# Fitting a nanobody to a charged helix and a strand edge

How does a binder grip a surface where charged side chains lie beside exposed backbone and a small nonpolar patch? Polar groups are already well served by water, so each one that gets buried needs a well-placed new partner. This is the problem posed by a site on bacterial adenosylmethionine decarboxylase, approached here with a nanobody (VHH). Every structure and every change in binding described below is a computational estimate, not a measurement.

Target sequence: MGASIQPRTSSAPAAVKAKGFHVILDIAGVPAQVCEDDKGILDLLVRAATEAGTNVINSCRYHFGHNSPPGCTCFVMLDESHISAHSYADLGLLAIDVFTCGDTAESKADVITEIICKWLPDVDIRVSRLPRFVLPPGGA

Starting nanobody: QVQLVESGGGLVQAGGSLRLSCAASGSISEIYAMGWYRQAPGKQRELVAAIYITGSTRYADSVKGRFTLSRDNAKNTVYLQMNSLKPEDTAVYYCNVVGNRRYWGQGTQVTVSS

Residues are numbered sequentially along each chain, not by an antibody scheme. The target's helix presents Asp110, Thr113, Glu114, Cys117 and Lys118, and a loop around Pro121 leads into a strand carrying Ile125 to Arg129. Of the nanobody's three binding loops, CDR2 faces the helix, CDR3 follows the strand, and CDR1 spans the two. Each mutant is made from and compared with the baseline, meaning the best design so far.

## The end of the helix

Introduced into the starting nanobody, asparagine in place of Arg58 produces a large predicted gain in binding. The arginine, in CDR2, hydrogen-bonds to the backbone of target Lys118, whereas the asparagine makes no lasting contact with the target. Losing a bond does not explain a gain, though one possibility is that a long, positive side chain beside a lysine costs more than the bond repays. Asn58 joins the baseline.

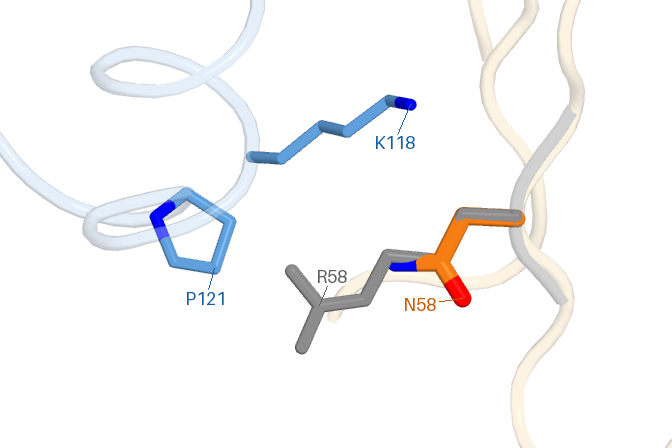
Asparagine in place of Arg58 near target Lys118 and Pro121, with the old side chain gray, the new one orange and target residues blue. Only one of the repeated predictions is pictured each time, with dashes for its possible hydrogen bonds; the text goes by what most predictions agree on, which may be fewer bonds.

## Where CDR1 spans helix and strand

With tyrosine in place of Glu30 and aspartate in place of Asn100, the binder's predicted hold tightens. Glu30 forms a salt bridge with target Arg129 but lies near the like charge of target Glu106. Tyr30 still rests against Arg129 and adds a hydrogen bond to target Asp110. In CDR3, position 100 keeps its backbone bond to target Val127. Relief of repulsion is a plausible cause, but neither swap is tested alone. Both are carried forward.

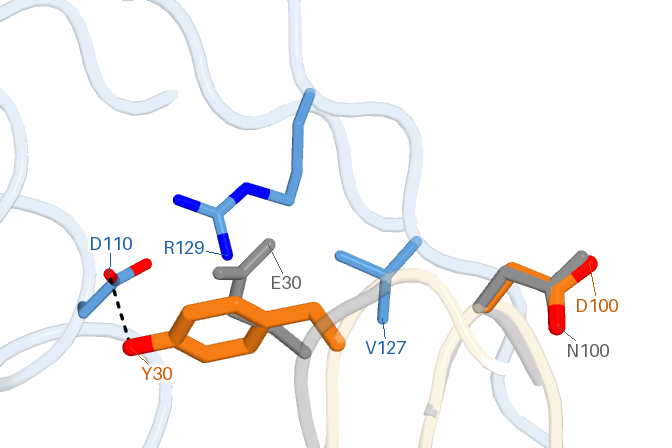
Tyrosine in place of Glu30 and aspartate in place of Asn100, with target Asp110, Val127 and Arg129.

For tryptophan in place of Tyr32, the computed binding outlook is strongly negative. The tyrosine hydrogen-bonds to target Asp110 and lies against that residue, Thr113 and Val127, linking helix to strand. The mutant has no reliable modelled position on the target, so its contacts cannot be read. Tryptophan is bulkier and lacks the hydroxyl, and either difference could spoil the fit. Tyr32 stays.

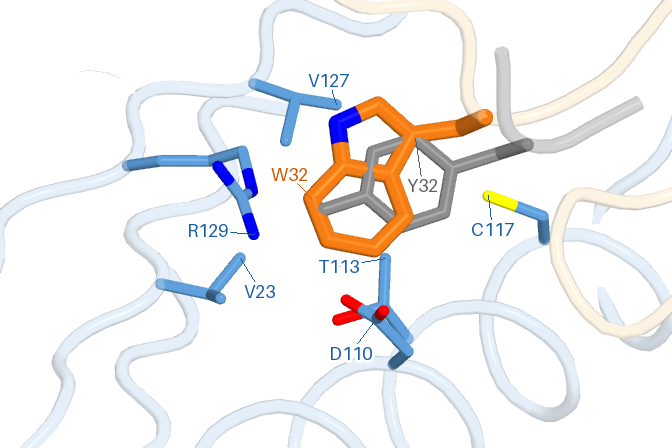
Tryptophan in place of Tyr32, among target residues including Asp110, Thr113, Val127 and Arg129.

## CDR3 along the strand, CDR2 on the helix

Consider arginine in place of Ser56 with glutamate in place of Arg102. Relative to the baseline, predicted affinity is sharply lowered. Ser56 hydrogen-bonds to target Glu114 and Lys118. Arg102 bonds to the backbone of target Pro121 and Val123, while its own backbone pairs with Ile125. No convincing complex emerges for the mutant. Glutamate's side chain cannot donate hydrogen bonds to carbonyls as arginine's can, though either swap may be responsible. Neither is kept.

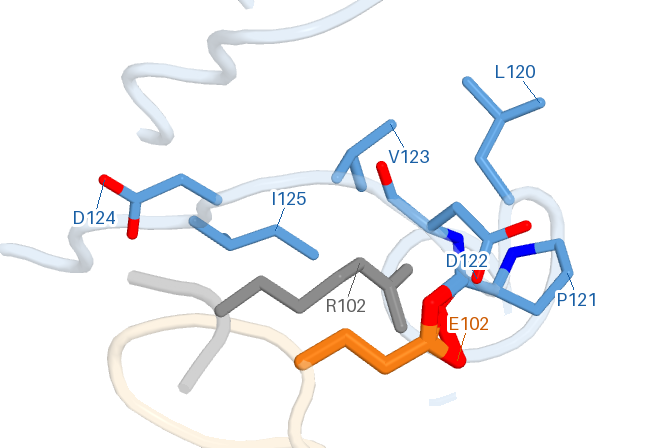
Glutamate in place of Arg102, beside target Leu120 through Ile125.

With valine in place of both Gly99 and Arg102, the target is expected to be engaged far less well than by the baseline. Position 99 only grazes target Val127 either way. Val102 keeps the backbone pairing and leans on target Asp124 and Ile125, but the bonds to Pro121 and Val123 vanish. Elsewhere, the binder's Tyr30 leaves target Asp110, and its Ile53 loses a backbone bond to target Glu114. New contacts from framework Tyr37 and Arg45 to target Asp122, including a salt bridge, apparently do not compensate, and both swaps are dropped.

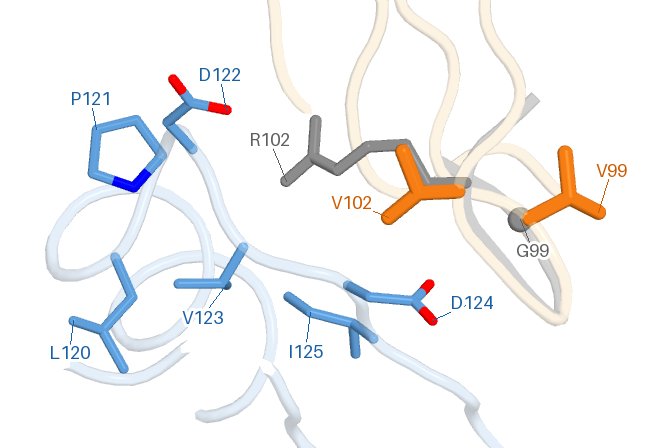
Valine in place of Gly99 and Arg102, with target Leu120 through Ile125.

Introduced into the baseline, isoleucine in place of Val98 and tyrosine in place of Gly99 produce a gain in modelled binding. Val98 scarcely reaches target Cys117 and Ile125, while isoleucine, one carbon larger, settles against both. Tyr99 only skims target Val127, and the binder's Tyr30 loses contact with target Asp110. Better filling of the nonpolar patch is an attractive explanation, although a contribution from Tyr99 cannot be excluded. Both swaps enter the baseline.

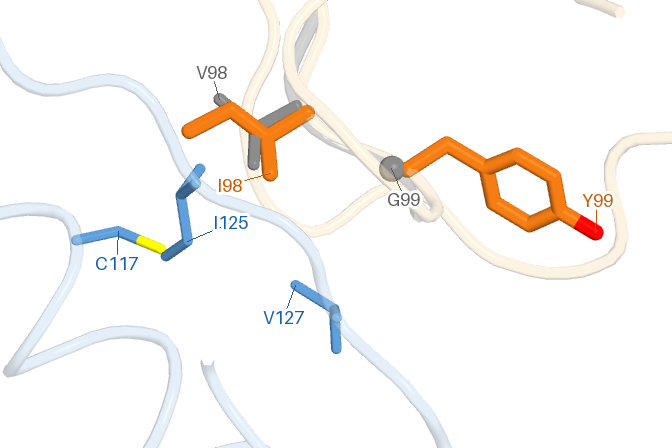
Isoleucine in place of Val98 and tyrosine in place of Gly99, with target Cys117, Ile125 and Val127.

## Around the target's Glu114

With asparagine in place of Thr54 and leucine in place of Tyr99, the computed hold loosens greatly. Thr54 presses against target Glu114 and hydrogen-bonds to it through both backbone and side chain. Asn54 retains only the backbone bond. The binder's Tyr52 and Ile53 also lose helix contacts as Tyr30 and Tyr32 gain some, while Leu99 remains marginal to the interface. This suggests a disturbed fit around Glu114, without isolating either swap. The baseline stands.

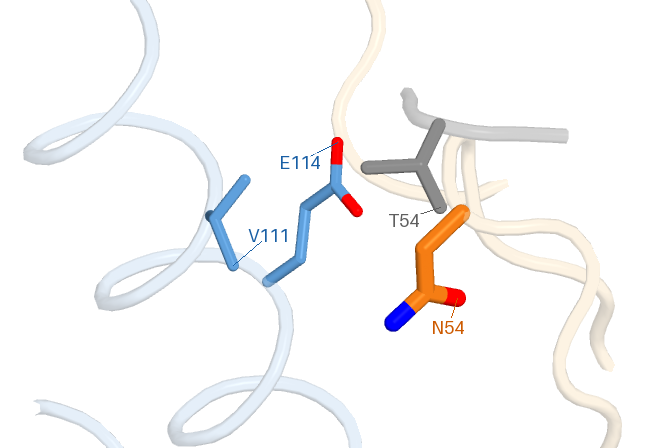
Asparagine in place of Thr54, next to target Val111 and Glu114.

For arginine in place of Ser56 with serine in place of Asp100, the predicted binding outlook is much poorer. Arg56 trades serine's hydrogen bonds to target Glu114 and Lys118 for salt bridges to target Glu51 and Glu114. The binder's Asn58 now touches Lys118, but its Ile53 loses hold of Glu114. Ser100 preserves the backbone bond to the strand. Exposed salt bridges often yield little, and these may come at the expense of a close CDR2 fit. Both swaps are discarded.

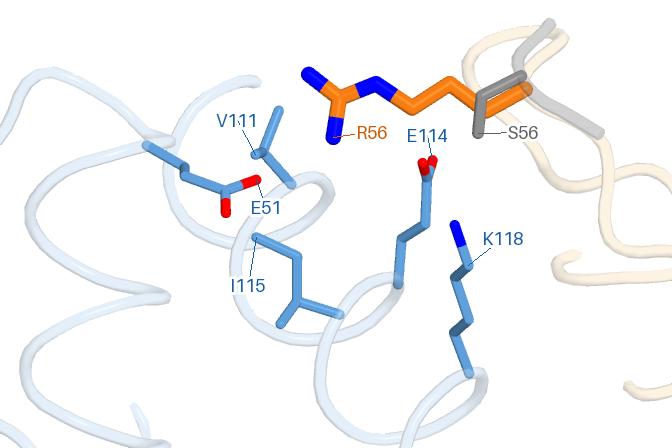
Arginine in place of Ser56, with target Glu51, Val111, Glu114, Ile115 and Lys118.

## Beside the strand's arginines

Consider aspartate in place of Tyr30 with tyrosine in place of Asp100. Computed affinity falls far below that of the baseline. Before the swaps, Tyr30 rests on target Arg129 and Asp100 pairs with the backbone of target Val127. Afterward the binder cannot be placed with confidence, so contacts offer no explanation. Neither swap is retained.

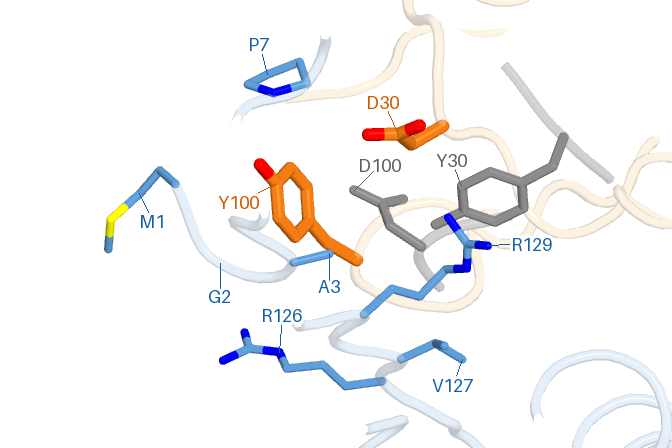
Aspartate in place of Tyr30 and tyrosine in place of Asp100, with target residues including Arg126, Val127 and Arg129.

With phenylalanine in place of Arg101 and lysine in place of Arg102, the target is predicted to be engaged much more weakly. Phe101 keeps contact with target Arg126 and removes a pairing of like charges, which looks helpful in isolation. Lys102 still bonds to target Pro121 and Val123, but its backbone no longer pairs with Ile125. The binder's Ile53 also loses its backbone bond to target Glu114. Positive charge alone may be insufficient at 102, though Phe101 could share the blame. Both arginines stay.

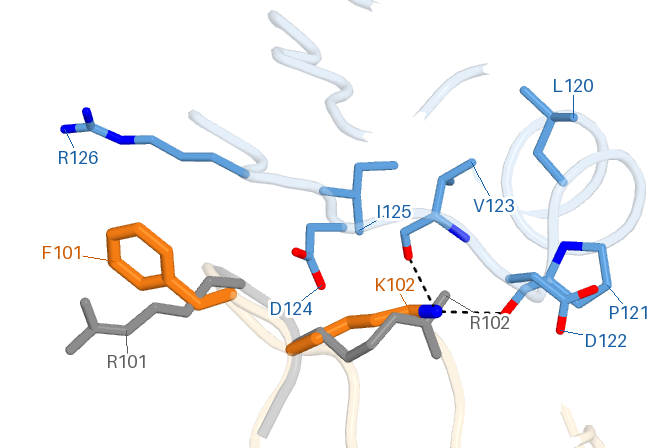
Phenylalanine in place of Arg101 and lysine in place of Arg102, along target Leu120 through Arg126.

## The helix face and its rim

Introduced into the baseline, glutamine in place of Tyr52 and phenylalanine in place of Asp100 produce a large predicted loss in binding. Tyr52 lies against target Glu114 and Lys118, whose carbon chains can support a flat ring. The mutant's placement is uncertain, so the loss could reflect removal of that ring, new bulk beside the strand, or both. The baseline is unchanged.

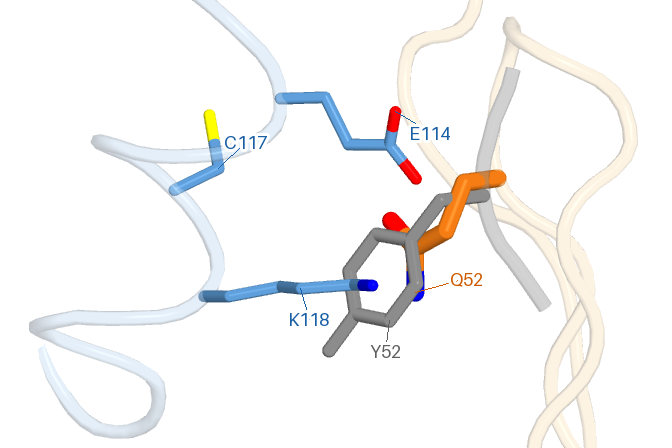
Glutamine in place of Tyr52, facing target Glu114, Cys117 and Lys118.

With aspartate in place of Tyr30 and asparagine in place of Asp100, the modelled hold loosens. Asp30 forms a salt bridge with target Arg129 but sits near target Glu106 and Asp110, recalling the repulsion around Glu30. Asn100 keeps its backbone bond. The earlier mutant combining Asp30 with Tyr100 fares worse against the same baseline, suggesting that tyrosine at 100 carries its own cost. These swaps are also set aside.

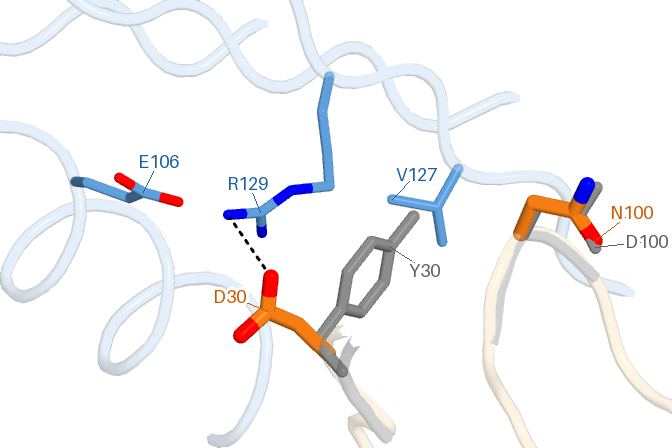
Aspartate in place of Tyr30 and asparagine in place of Asp100, with target Glu106, Val127 and Arg129.

For arginine in place of Tyr52 with aspartate in place of Ser56, the expected effect on binding is strongly negative. Both original residues contact target Glu114 and Lys118. On paper the new charges complement that pair, yet no dependable bound arrangement is found. Neutral side chains may suit the spot because a charge drawn to one partner is repelled by the other. Tyr52 and Ser56 remain.

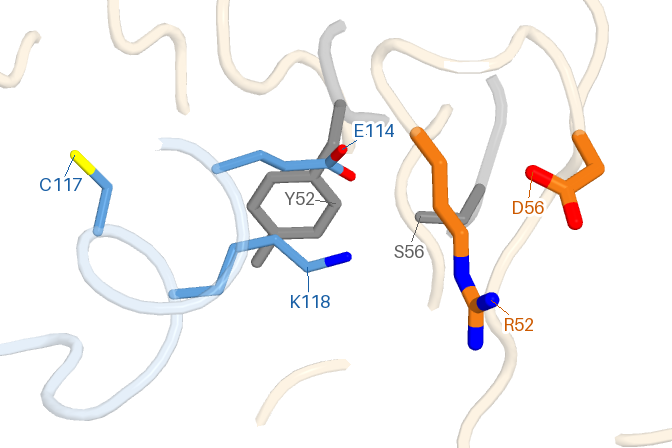
Arginine in place of Tyr52 and aspartate in place of Ser56, with target Glu114, Cys117 and Lys118.

## The connecting loop and the nonpolar patch

Consider tyrosine in place of Arg102. Predicted affinity is greatly lowered relative to the baseline. The mutant yields no trustworthy complex, but this single swap ties the loss to position 102. A rigid ring with one hydroxyl probably cannot reproduce arginine's bonds to the backbone of both Pro121 and Val123 in the target. Arg102 is kept.

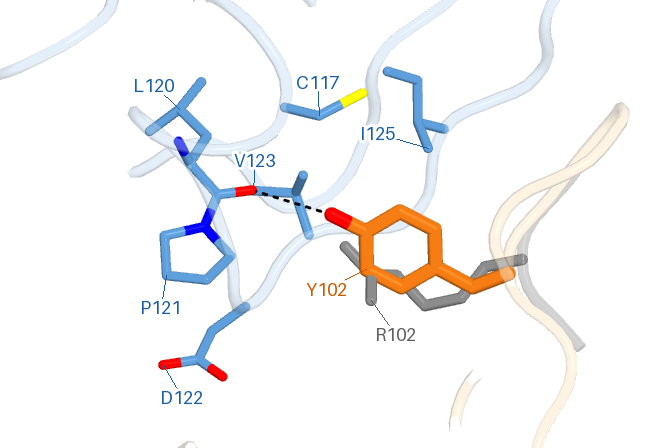
Tyrosine in place of Arg102, near target residues including Pro121, Val123 and Ile125.

With arginine in place of both Tyr32 and Ile98, modelled engagement of the target is far worse. In the baseline, Tyr32 covers target Thr113 and Val127 while bonding to Asp110 and Arg129, and Ile98 covers target Cys117 and Ile125. The mutant's binding geometry is unresolved. Burying charges against this largely uncharged surface is a likely penalty, and neither swap is adopted.

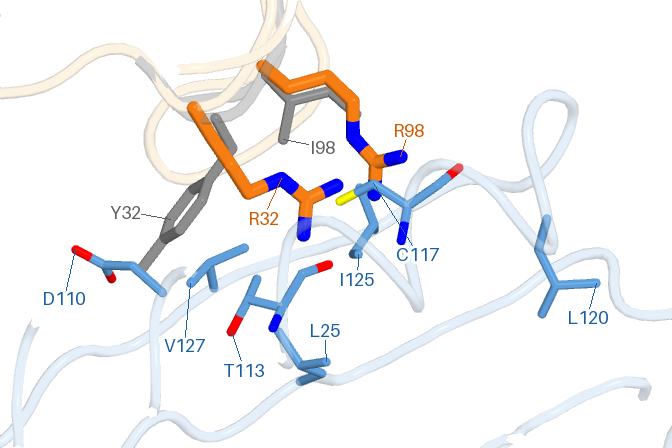
Arginine in place of Tyr32 and Ile98, laid onto the baseline's pose, with target residues including Asp110, Thr113, Cys117, Ile125 and Val127.

## The whole interface

The best design carries Tyr30, Asn58, Ile98, Tyr99 and Asp100. It is predicted to bind far better than the starting nanobody, and its interface is modelled with confidence.

Final sequence: QVQLVESGGGLVQAGGSLRLSCAASGSISYIYAMGWYRQAPGKQRELVAAIYITGSTNYADSVKGRFTLSRDNAKNTVYLQMNSLKPEDTAVYYCNVIYDRRYWGQGTQVTVSS

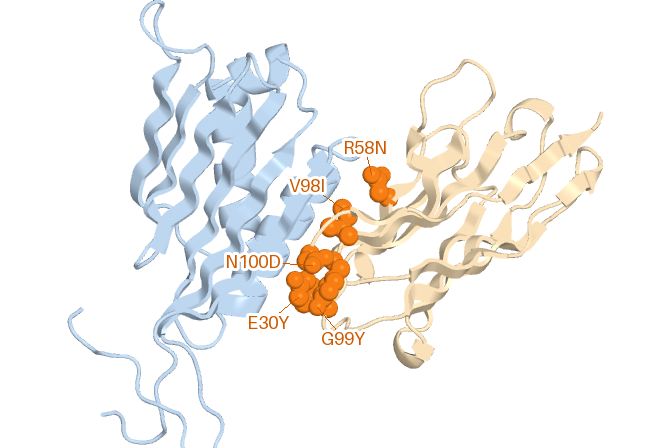
The final complex, with the target pale blue, the binder pale orange and side chains that differ from the start as orange spheres.

On the helix, the predictions favor neutral binder residues: a ring at 52, isoleucine at 53, and small hydroxyl side chains at 54 and 56, all gathered around target Glu114. Between helix and strand they favor tyrosine at 32 and a branched nonpolar residue, isoleucine, at 98. Along the strand they favor backbone pairing through positions 100 and 102, with arginine at 102 reaching the target's loop. At the margins they prefer asparagine to arginine at 58, and Tyr30 together with Asp100.

The clearest things to avoid, each shown by a single swap, are arginine at 58, tryptophan at 32 and tyrosine at 102. Paired swaps argue more tentatively against acids at 30, charges at 32, 52, 56 or 98, asparagine at 54, aromatic rings at 100 and other replacements of Arg102. Although this site is rich in charge, the predictions favor close packing and well-placed hydrogen bonds over added salt bridges.